Client: The target is a 2Fe-2S ferredoxin-type domain-containing protein, and the binder is an antibody Fv, numbered sequentially along each chain.
Target sequence: MASHKVTLRLSQGIQVPFHSELHSCLLEALEDSRIPAEYQCREGYCGSCRVTLLKGKVGYKQHPLAFIQQGEILPCCCHPLSDIEIA
Starting design, heavy then light: VH: EVQLVQSGAEVKKPGDSLKISCKGSGYTFTSYDIGWVRQKPGKGLEWMGIIDTDDSETRYSPSSLGQVSISVDKSISTAYLQWSSLKASDTAMYYCARDRDENGVSWYADAFDYWGQGTLVTVSS VL: QSVLTQPPSVSAAPGQKVTISCSGSNSDDLMDYFSWYQQLPETAPKLLIYENDKRLSGIPDRFSGSKSGTSATLGITGLQTGDEADYYCGTIDIKQTTVVFGTGTKVTVL

Predicted starting complex, target first:
């Protein structure tokens, strides 16, 4: 199982741990670290949770239904594949 | 044109150290990850690991972790795969490959769009 | 432990179509984006398809990718003798953050 650092650019670079054995998606890791996050569906079809990926990579178990522009990710359904930085 | 040029074939004995290289050219080297893939004689492709060429963050397959070292010298656009003590089971073709997804731009699965020509490593007594 | 299973071999006459399946033993741990590689004899692998169905620039449109449910498929139409090669699918195991290649399929042109 993998662990990754999540750096929050807009929170002065605070780093949040992601652990694949504990978190089923990025949003769960943010919630465990008590980071406020926007969401409605939590399943990738509404897009309310989207943030900007500045560095690193994420993956999806299922292709999200919401439209995603280049540089956007959906924390509610994505998994860090490396250390990442988001804004 | 994008190229990955690997160091030449090696014939070694068990216990030898070895460092093989992969030099990238024709693109911004530090914008793309480099992966290492081995292919044992008559077998399929096996991913060994990948390195972020800008900050040296490295991921390894379970079978490669603690067995090999992946590194980069970004001043000369070169990635390395290194063993401290080779085994006969390390006999394989080793490829370096570039991840097509530019860092911070993509959220897709890794796919390797350019490959080196391969380095054959033969380890025998 | 995620394994991407492919048929060991497929064959067809020139001009015909072959398809190659790729499915994971533990699909819940796999990313929903597959790639396909061709390895001609004595050469490095070559990327054909990424993101399930997108052809890399320069790849003929007789190579196509698709995904249905938990299974990815490479199709080759208008089969030519130069297509005789080994073919591998690839994806990510999300839990381990590792790249996984398929077991490989040898295409023989009769």
């Amino acid at each position: 199982m993998a662990s990754h650092k999540v750096t929050l650019r807009l929170s002065q670079g605070i780093q949040v741990p992601f652990h694949s054995e504990l978190h089923s998606c990025l949003l769960e890791a943010l919630e465990d670290s008590r980071i406020p996050a926007e969401y409605q569906c939590r399943e990738g079809y509404c897009g309310s949770c989207r943030v900007t990926l500045l560095k690193g990579k994420v993956g999806y178990k299922q292709h999200p239904l919401a439209f995603i522009q280049q540089g956007e990710i959906l924390p509610c359904c994505c998994h860090p594949l490396s250390d990442i930085e988001i804004a | 044109e994008v190229q990955l040029v690997q160091s030449g074939a090696e014939v070694k004995k068990p216990g030898d150290s070895l460092k093989i290289s992969c030099k990238g050219s024709g693109y911004t080297f530090t914008s793309y990850d480099i992966g290492w893939v081995r292919q044992k004689p008559g077998k399929g492709l096996e991913w060994m690991g990948i390195i972020d060429t800008d900050d040296s963050e490295t991921r390894y397959s379970p079978s490669s972790l603690g067995q090999v070292s992946i590194s980069v010298d970004k001043s000369i656009s070169t990635a390395y795969l290194q063993w401290s003590s080779l085994k006969a089971s390390d006999t394989a073709m080793y490829y370096c490959a570039r991840d097509r997804d530019e860092n911070g731009v993509s959220w897709y699965a890794d796919a390797f769009d350019y490959w080196g020509q391969g380095t054959l490593v033969t380890v025998s007594s | 432990q995620s394994v991407l299973t492919q048929p060991p071999s497929v064959s067809a006459a020139p001009g015909q179509k072959v398809t190659i399946s790729c499915s994971g033993s533990n699909s819940d741990d796999l990313m929903d984006y597959f790639s396909w590689y061709q390895q001609l004899p004595e050469t490095a692998p070559k990327l054909l398809i990424y993101e399930n169905d997108k052809r890399l620039s320069g790849i003929p449109d007789r190579f196509s990718g698709s995904k249905s449910g938990t299974s990815a498929t490479l199709g080759i139409t208008g089969l030519q003798t130069g297509d005789e090669a080994d073919y591998y699918c690839g994806t990510i195991d999300i839990k381990q953050t590792t790249v996984v290649f398929g077991t490989g399929t040898k295409v023989t042109v009769l």
How does this design sit on the target?

Consultant: It sits on a lysine-rich face. Every structure here is a computer prediction, and every verdict on binding comes from scoring those predictions, not from measurement. In the heavy chain, Asp33 and Asp99 form salt bridges with the target's Lys57, while Asp52 and Asp55 do so with Lys55. Heavy Arg59 reaches Leu81, and heavy Trp107 lies against Tyr60 and Ile68. In the light chain, Asp32 and Tyr33 cover Lys61 to His63, Ile94 touches Lys61 and His79, and Lys95 and Thr97 hold the target's first strand around Met1, Ala2 and His4.

Client: Take a mutant with two swaps: heavy Asn103Trp in CDR-H3 and light Leu30Glu in CDR-L1. How does it fare?

Consultant: Its predicted affinity falls sharply, so the starting design remains the running best. Before the swaps, heavy Asn103 makes only slight contact with the target's Lys57, and light Leu30 only slight contact with Lys61. The mutant's predicted placement is too uncertain to read new contacts from, so the cause stays open.

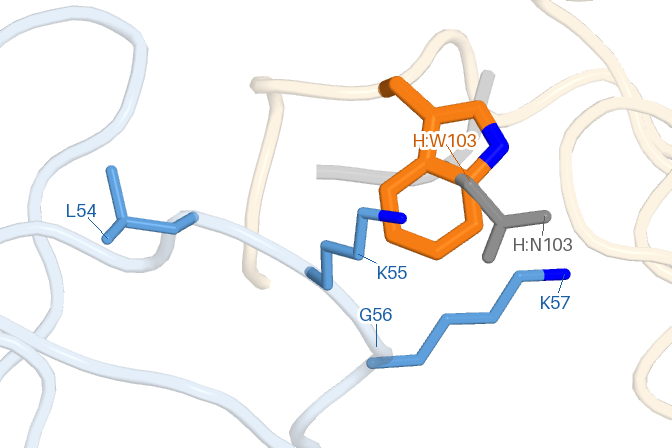
Heavy Asn103Trp near the target's Leu54, Lys55, Gly56 and Lys57, with the old side chain gray, the new one orange and the target blue. Dashes in these pictures mark polar contacts in a single prediction; a bond that most other predictions lack is treated as absent in the text.

Client: What about heavy Asp99Tyr and Gly104His, both in CDR-H3, together with light Thr97Met in CDR-L3?

Consultant: This mutant underperforms the running best in silico and is dropped. Heavy Tyr99 still touches the target's Lys57 but, being uncharged, cannot keep the salt bridge; neighbouring Asp101 forms one instead. Heavy His104 gains a backbone hydrogen bond with Gly56, and light Met97 adds Phe18 to its contacts. Against that, heavy Trp107 leaves Tyr60 and Ile68, and Arg59 leaves Leu81. Losing that aromatic contact may outweigh the gains, though the three swaps can't be separated.

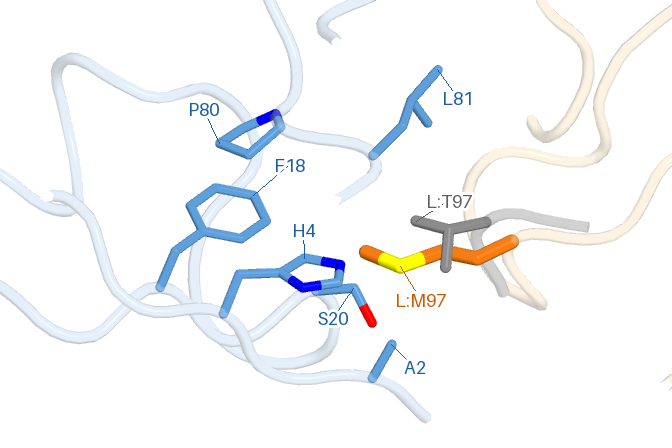
Light Thr97Met beside the target's Ala2, His4, Phe18, Ser20, Pro80 and Leu81.

Client: Next, heavy Asp52Phe and Arg59Ser in CDR-H2, with light Lys95Gly in CDR-L3?

Consultant: Weaker binding is predicted, and the running best stands. Heavy Phe52 gives up the salt bridge with the target's Lys55 and rests on Lys57 and Ser82 instead. Heavy Ser59 has no steady contact, whereas Arg59 held Leu81. Light Gly95 keeps its backbone hydrogen bonds to Ala2 and Ser20 but loses the side chain that touched Met1. A likely reason is the loss of charge and reach across the three positions, with no way to say which matters most.

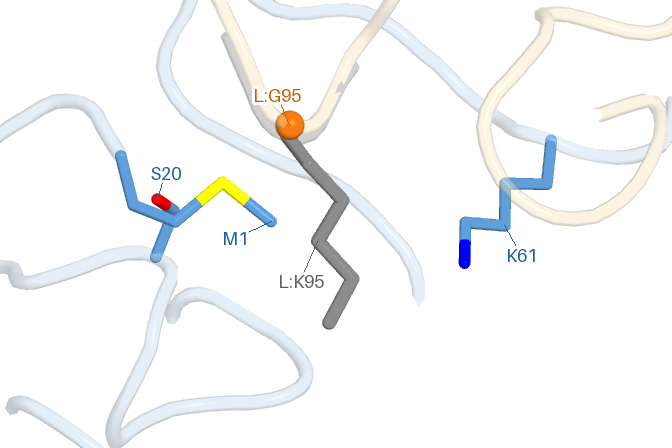
Light Lys95Gly near the target's Met1, Ser20 and Lys61.

Client: And heavy Asp101Glu in CDR-H3 with light Met31Tyr in CDR-L1?

Consultant: Predicted affinity falls, so neither swap is kept. Heavy Glu101 makes the same slight contact with the target's Lys57 as Asp101 did. Light Tyr31 stays on Gly59 and adds Tyr60, but light Tyr33 loses Tyr60. The backbone hydrogen bonds to Lys61 also move, from light Asp28 and Asp32 to Ser27 and Leu30. Gains and losses look balanced here, and the contacts don't explain the drop.

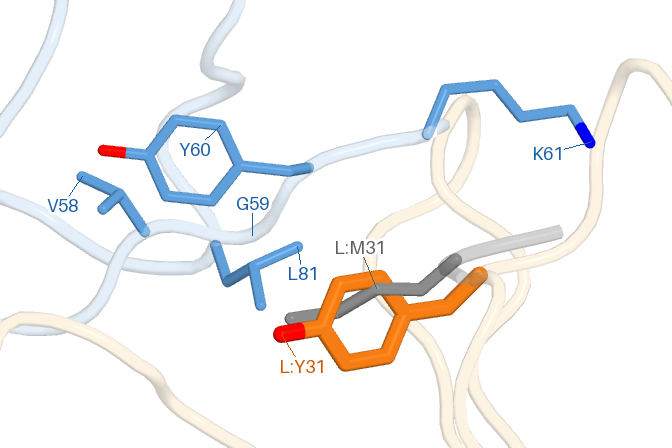
Light Met31Tyr near the target's Val58, Gly59, Tyr60, Lys61 and Leu81.

Client: Consider two CDR-L3 swaps, light Ile94Leu and Gln96Glu.

Consultant: This mutant outperforms in silico and becomes the running best, carrying both swaps forward. Light Leu94 keeps the target's Lys61 and His79 and adds Gly59. Light Glu96, where Gln96 only grazed Ala2, now touches Met1 and hydrogen-bonds to its backbone through the side chain. The added contacts at both positions probably help, but the credit is shared.

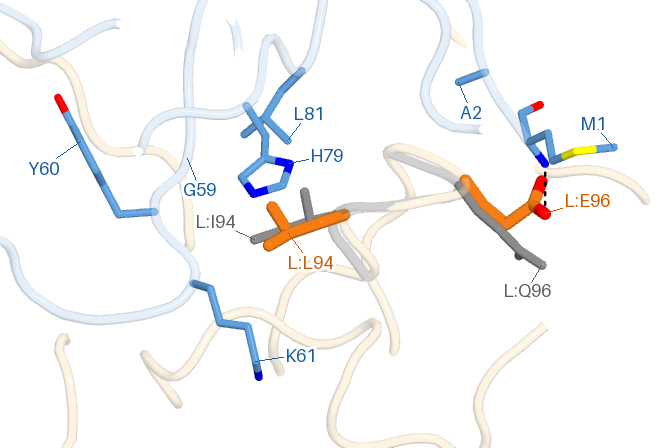
Light Ile94Leu and Gln96Glu beside the target's Met1, Ala2, Gly59, Tyr60, Lys61, His79 and Leu81.

Client: On that background, what do heavy Asp101Glu and Val105Asp in CDR-H3 do, along with light Asp28Gly in CDR-L1?

Consultant: Very little: predicted affinity is about level, and the running best is left unchanged. The backbone hydrogen bond from heavy 101 to the target's Lys57 survives. Heavy Asp105, being polar, hydrogen-bonds to Gln70, which Val105 only brushed. Light Gly28 stays near Lys61, as Asp28 did. Heavy Asp52 regains a salt bridge with Lys55, while light Glu96 loses its close contact with Met1, so gains and losses may roughly cancel.

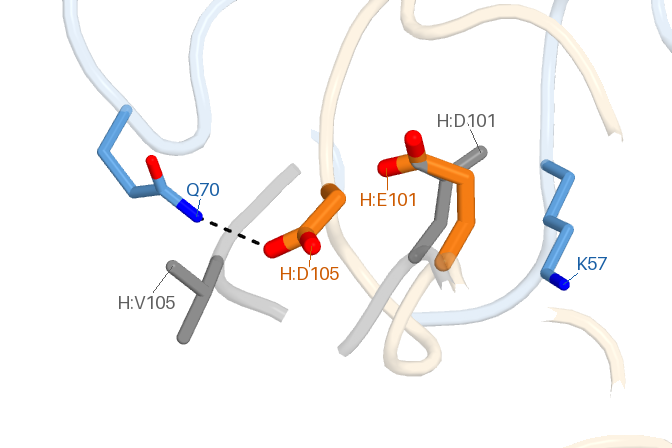
Heavy Val105Asp and Asp101Glu near the target's Lys57 and Gln70.

Client: How about light Leu30Ile in CDR-L1 with light Leu94Phe in CDR-L3?

Consultant: The mutant is predicted to bind more weakly, and both swaps are set aside. Light Phe94 actually touches more of the target, adding Tyr60 and Leu81 to Gly59, Lys61 and His79. Meanwhile light Ile30 loses the backbone hydrogen bond to Lys61, and light Glu96 again loses its close contact with Met1. Perhaps the larger ring at 94 disturbs its surroundings, but the pair can't be untangled.

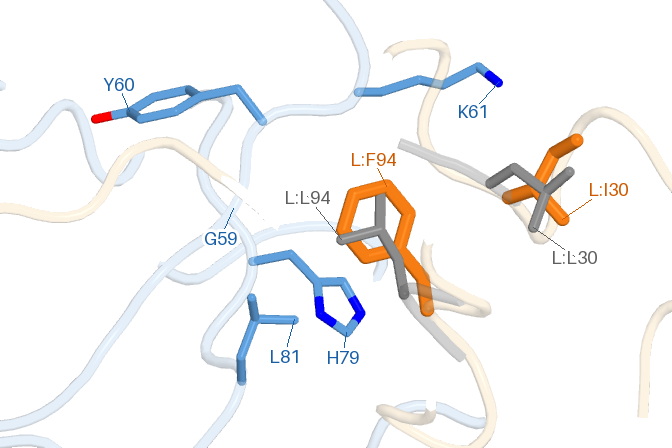
Light Leu94Phe and Leu30Ile near the target's Gly59, Tyr60, Lys61, His79 and Leu81.

Client: Then heavy Asp55Asn in CDR-H2, heavy Trp107Tyr in CDR-H3 and light Met31Leu in CDR-L1?

Consultant: It underperforms, and the running best holds. Heavy Asn55 has no charge, so the salt bridge with the target's Lys55 goes, although Asp52 picks one up there. Heavy Tyr107 touches several residues only lightly, where Trp107 lay firmly against Tyr60, Pro64 and Ile68. Light Leu31 sits well on Gly59 and Tyr60, yet heavy Arg59 leaves Leu81. The smaller aromatic at 107 is a plausible contributor, not a proven one.

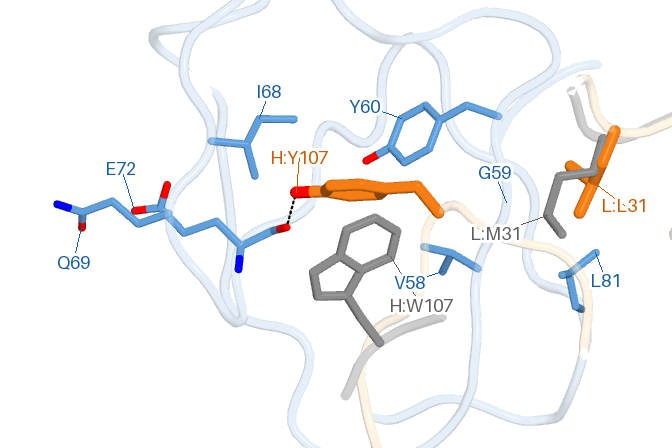
Heavy Trp107Tyr and light Met31Leu, with the old binder laid onto the new pose, near the target's Val58, Gly59, Tyr60, Ile68, Gln69, Glu72 and Leu81.

Client: What happens with heavy Glu57Met in CDR-H2, light Leu30Phe in CDR-L1 and light Lys95Arg in CDR-L3?

Consultant: Predicted affinity hardly moves, and the three swaps are not carried forward. Heavy Glu57 hydrogen-bonds to the backbone of the target's Asp83 but also sits near that residue's like charge; Met57 loses both and rests on Ser82 and Asp83. Light Phe30 loses its backbone hydrogen bond to Lys61, while light Asp29 gains a salt bridge there. Light Arg95 keeps every contact of Lys95, as a similar long, positive side chain might.

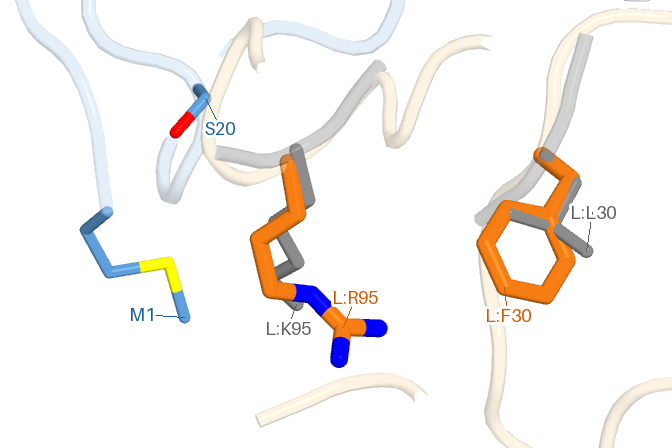
Light Lys95Arg and Leu30Phe, with the target's Met1 and Ser20 drawn.

Client: Try different residues at some of those sites: heavy Glu57Ala and Arg59Val in CDR-H2, with light Lys95Trp in CDR-L3.

Consultant: Predicted affinity drops by a wide margin, and the running best stays. In that design, heavy Glu57 holds the target's Asp83, Arg59 holds Leu81 and Ser82, and light Lys95 holds Met1, Ala2 and Ser20. The mutant has no reliably predicted placement, so its contacts can't show which swap does the damage.

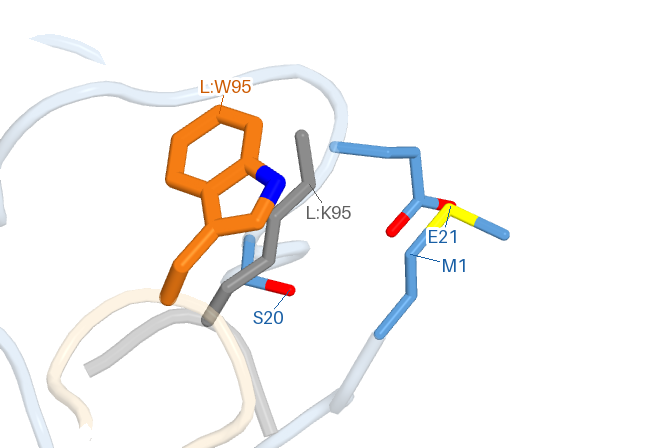
Light Lys95Trp, with the mutant laid onto the earlier design's pose, near the target's Met1, Ser20 and Glu21.

Client: And heavy Arg59Trp in CDR-H2 with light Thr97Glu in CDR-L3?

Consultant: Much weaker binding is predicted, so neither is adopted. Heavy Arg59 hydrogen-bonds to the backbone of the target's Leu81 and also touches Ser82. Light Thr97 touches Ala2, His4 and Leu81, with a hydrogen bond to His4. Once more the mutant's placement is too uncertain to trace what replaces these contacts.

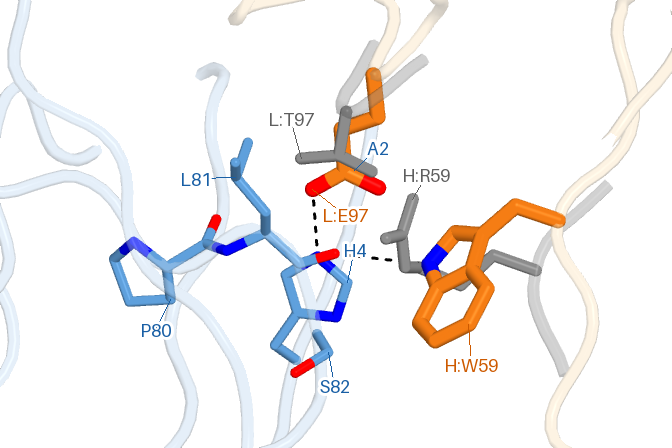
Light Thr97Glu and heavy Arg59Trp near the target's Ala2, His4, Pro80, Leu81 and Ser82.

Client: What of heavy Asp33Glu in CDR-H1 and light Ile92Tyr in CDR-L3?

Consultant: Predicted affinity rises, and this mutant is the new running best with both swaps. Heavy Glu33 makes a salt bridge and close contact with the target's Lys57, which Asp33 merely grazed in the previous running best; its longer acidic side chain may suit the distance. Light Tyr92 stays on Leu81, as Ile92 did. The gain comes despite two lost hydrogen bonds, heavy Glu57 to Asp83 and light Tyr33 to His63.

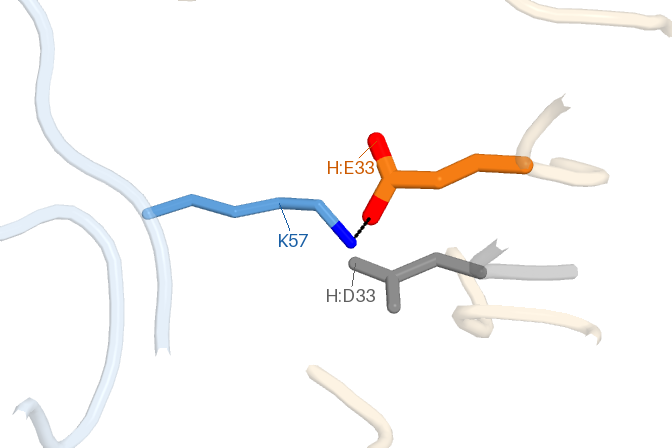
Heavy Asp33Glu facing the target's Lys57.

Client: With those in place, how do heavy Gly104Phe in CDR-H3 and light Tyr33Ser in CDR-L1 do?

Consultant: The mutant is predicted to bind more weakly and is not kept. Heavy Phe104 loses the backbone hydrogen bond Gly104 made to the target's Gln70. Light Ser33 reaches nothing steadily, whereas Tyr33 covers Gln62 and His63 and hydrogen-bonds to the backbone of His63. Salt bridges rearrange too: heavy Asp55 gains Lys55 and Asp99 gains Lys57, while Asp52 loses Lys57. Serine is probably too small to replace tyrosine, though Phe104 may share the blame.

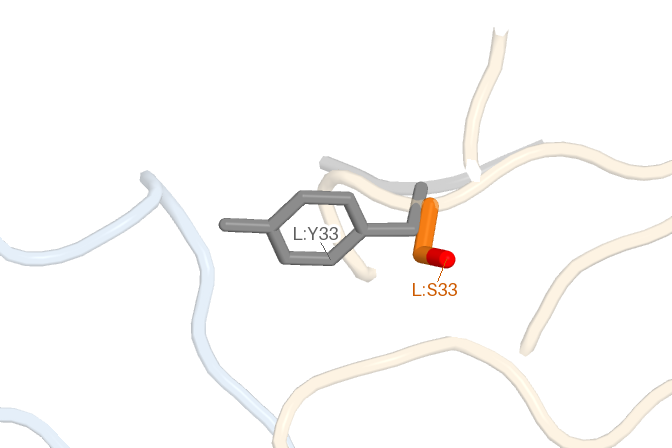
Light Tyr33Ser, with the old binder laid onto the new pose and no target residue close enough to be drawn.

Client: Now heavy Glu57Asp in CDR-H2, with light Tyr92Val and Thr97Ser in CDR-L3?

Consultant: It outperforms in silico, and all three swaps enter the running best. Heavy Glu57 had a salt bridge with the target's Lys55; the shorter Asp57 lies lightly by Ser82 and Asp83, and heavy Asp55 takes over that salt bridge. Light Val92 touches Leu81 less than Tyr92 did. Light Ser97 hydrogen-bonds to His4 and keeps Leu81 but releases Ala2. One possible reading is that Asp55 is better placed for Lys55, but no swap is isolated.

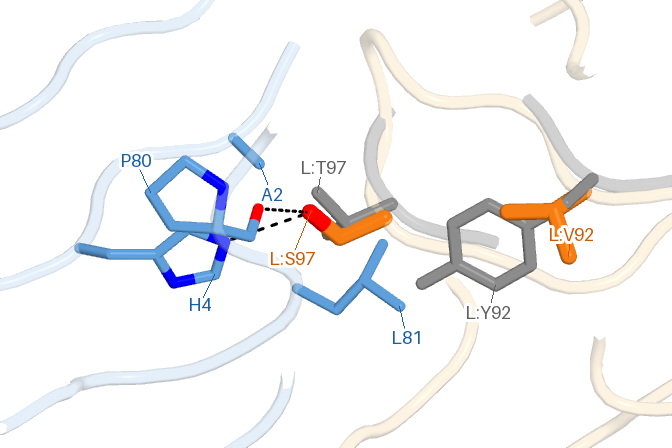
Light Thr97Ser and Tyr92Val near the target's Ala2, His4, Pro80 and Leu81.

Client: And light Asp32Pro in CDR-L1 with light Leu94Phe in CDR-L3?

Consultant: Predicted affinity falls steeply, and the running best is unchanged. Light Asp32 makes a salt bridge and a backbone hydrogen bond with the target's Lys61 and also bonds to Gln62; Pro32 only touches Lys61. Light Phe94 again gains Tyr60 and Leu81. Proline has no acidic side chain to offer the lysine, which may account for much of the loss, though Phe94 is present too.

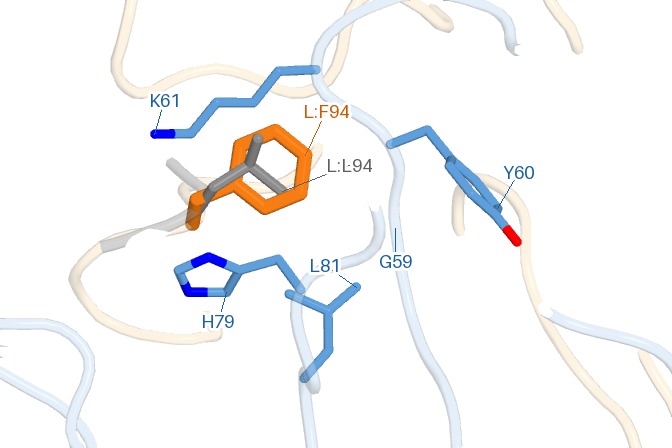
Light Leu94Phe near the target's Gly59, Tyr60, Lys61, His79 and Leu81.

Client: Which design stands at the end?

Consultant: The mutant that brought in heavy Asp57 and light Val92 and Ser97. It also carries heavy Glu33 and light Leu94 and Glu96, and its predicted affinity is far above the starting design's.
Final design, heavy then light: VH: EVQLVQSGAEVKKPGDSLKISCKGSGYTFTSYEIGWVRQKPGKGLEWMGIIDTDDSDTRYSPSSLGQVSISVDKSISTAYLQWSSLKASDTAMYYCARDRDENGVSWYADAFDYWGQGTLVTVSS VL: QSVLTQPPSVSAAPGQKVTISCSGSNSDDLMDYFSWYQQLPETAPKLLIYENDKRLSGIPDRFSGSKSGTSATLGITGLQTGDEADYYCGTVDLKESTVVFGTGTKVTVL

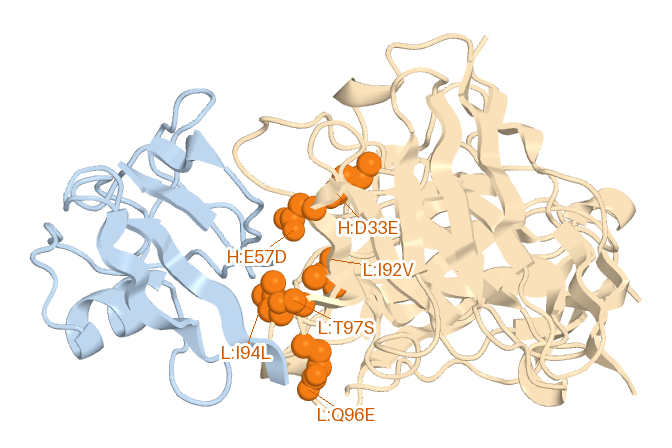
The whole final complex, with the target pale blue, the binder pale orange and the side chains that differ from the start shown as orange spheres.

Client: So what does this target want from a binder?

Consultant: The predictions favor acids facing its lysines. In the final design, heavy Glu33 and Asp52 pair with Lys57, heavy Asp55 with Lys55, and light Asp32 with Lys61. Uncharged replacements at heavy 52 and 55 and light 32 all came in mutants that lost predicted affinity, always alongside other swaps.

Around that patch, heavy 107 favors the broad aromatic Trp, and light 33 favors Tyr over Ser. Heavy 59 is best left as Arg: Ser, Val and Trp each came with a fall. Light 95 wants a long, positive side chain, since Arg was part of a neutral mutant while Gly and Trp were part of losing ones. Light 96 favors Glu by Met1, and light 97 a small hydroxyl residue, Ser or Thr, rather than Met or Glu.

Light 94 favors Leu. Phe touches more of the target yet appears in two weaker mutants, a reminder that more contact need not mean a better prediction. Light 92 is forgiving, having accepted Tyr and then Val. Heavy 57 is harder to call: Asp is in the final design, Met came out neutral, and Ala appeared in a sharp loss.

The things to avoid are stripping the acids that face lysines, shrinking heavy Trp107 or light Tyr33, and putting bulk at heavy 103 or 104. Each warning rests on combined swaps, so testing them singly would show which ones truly matter.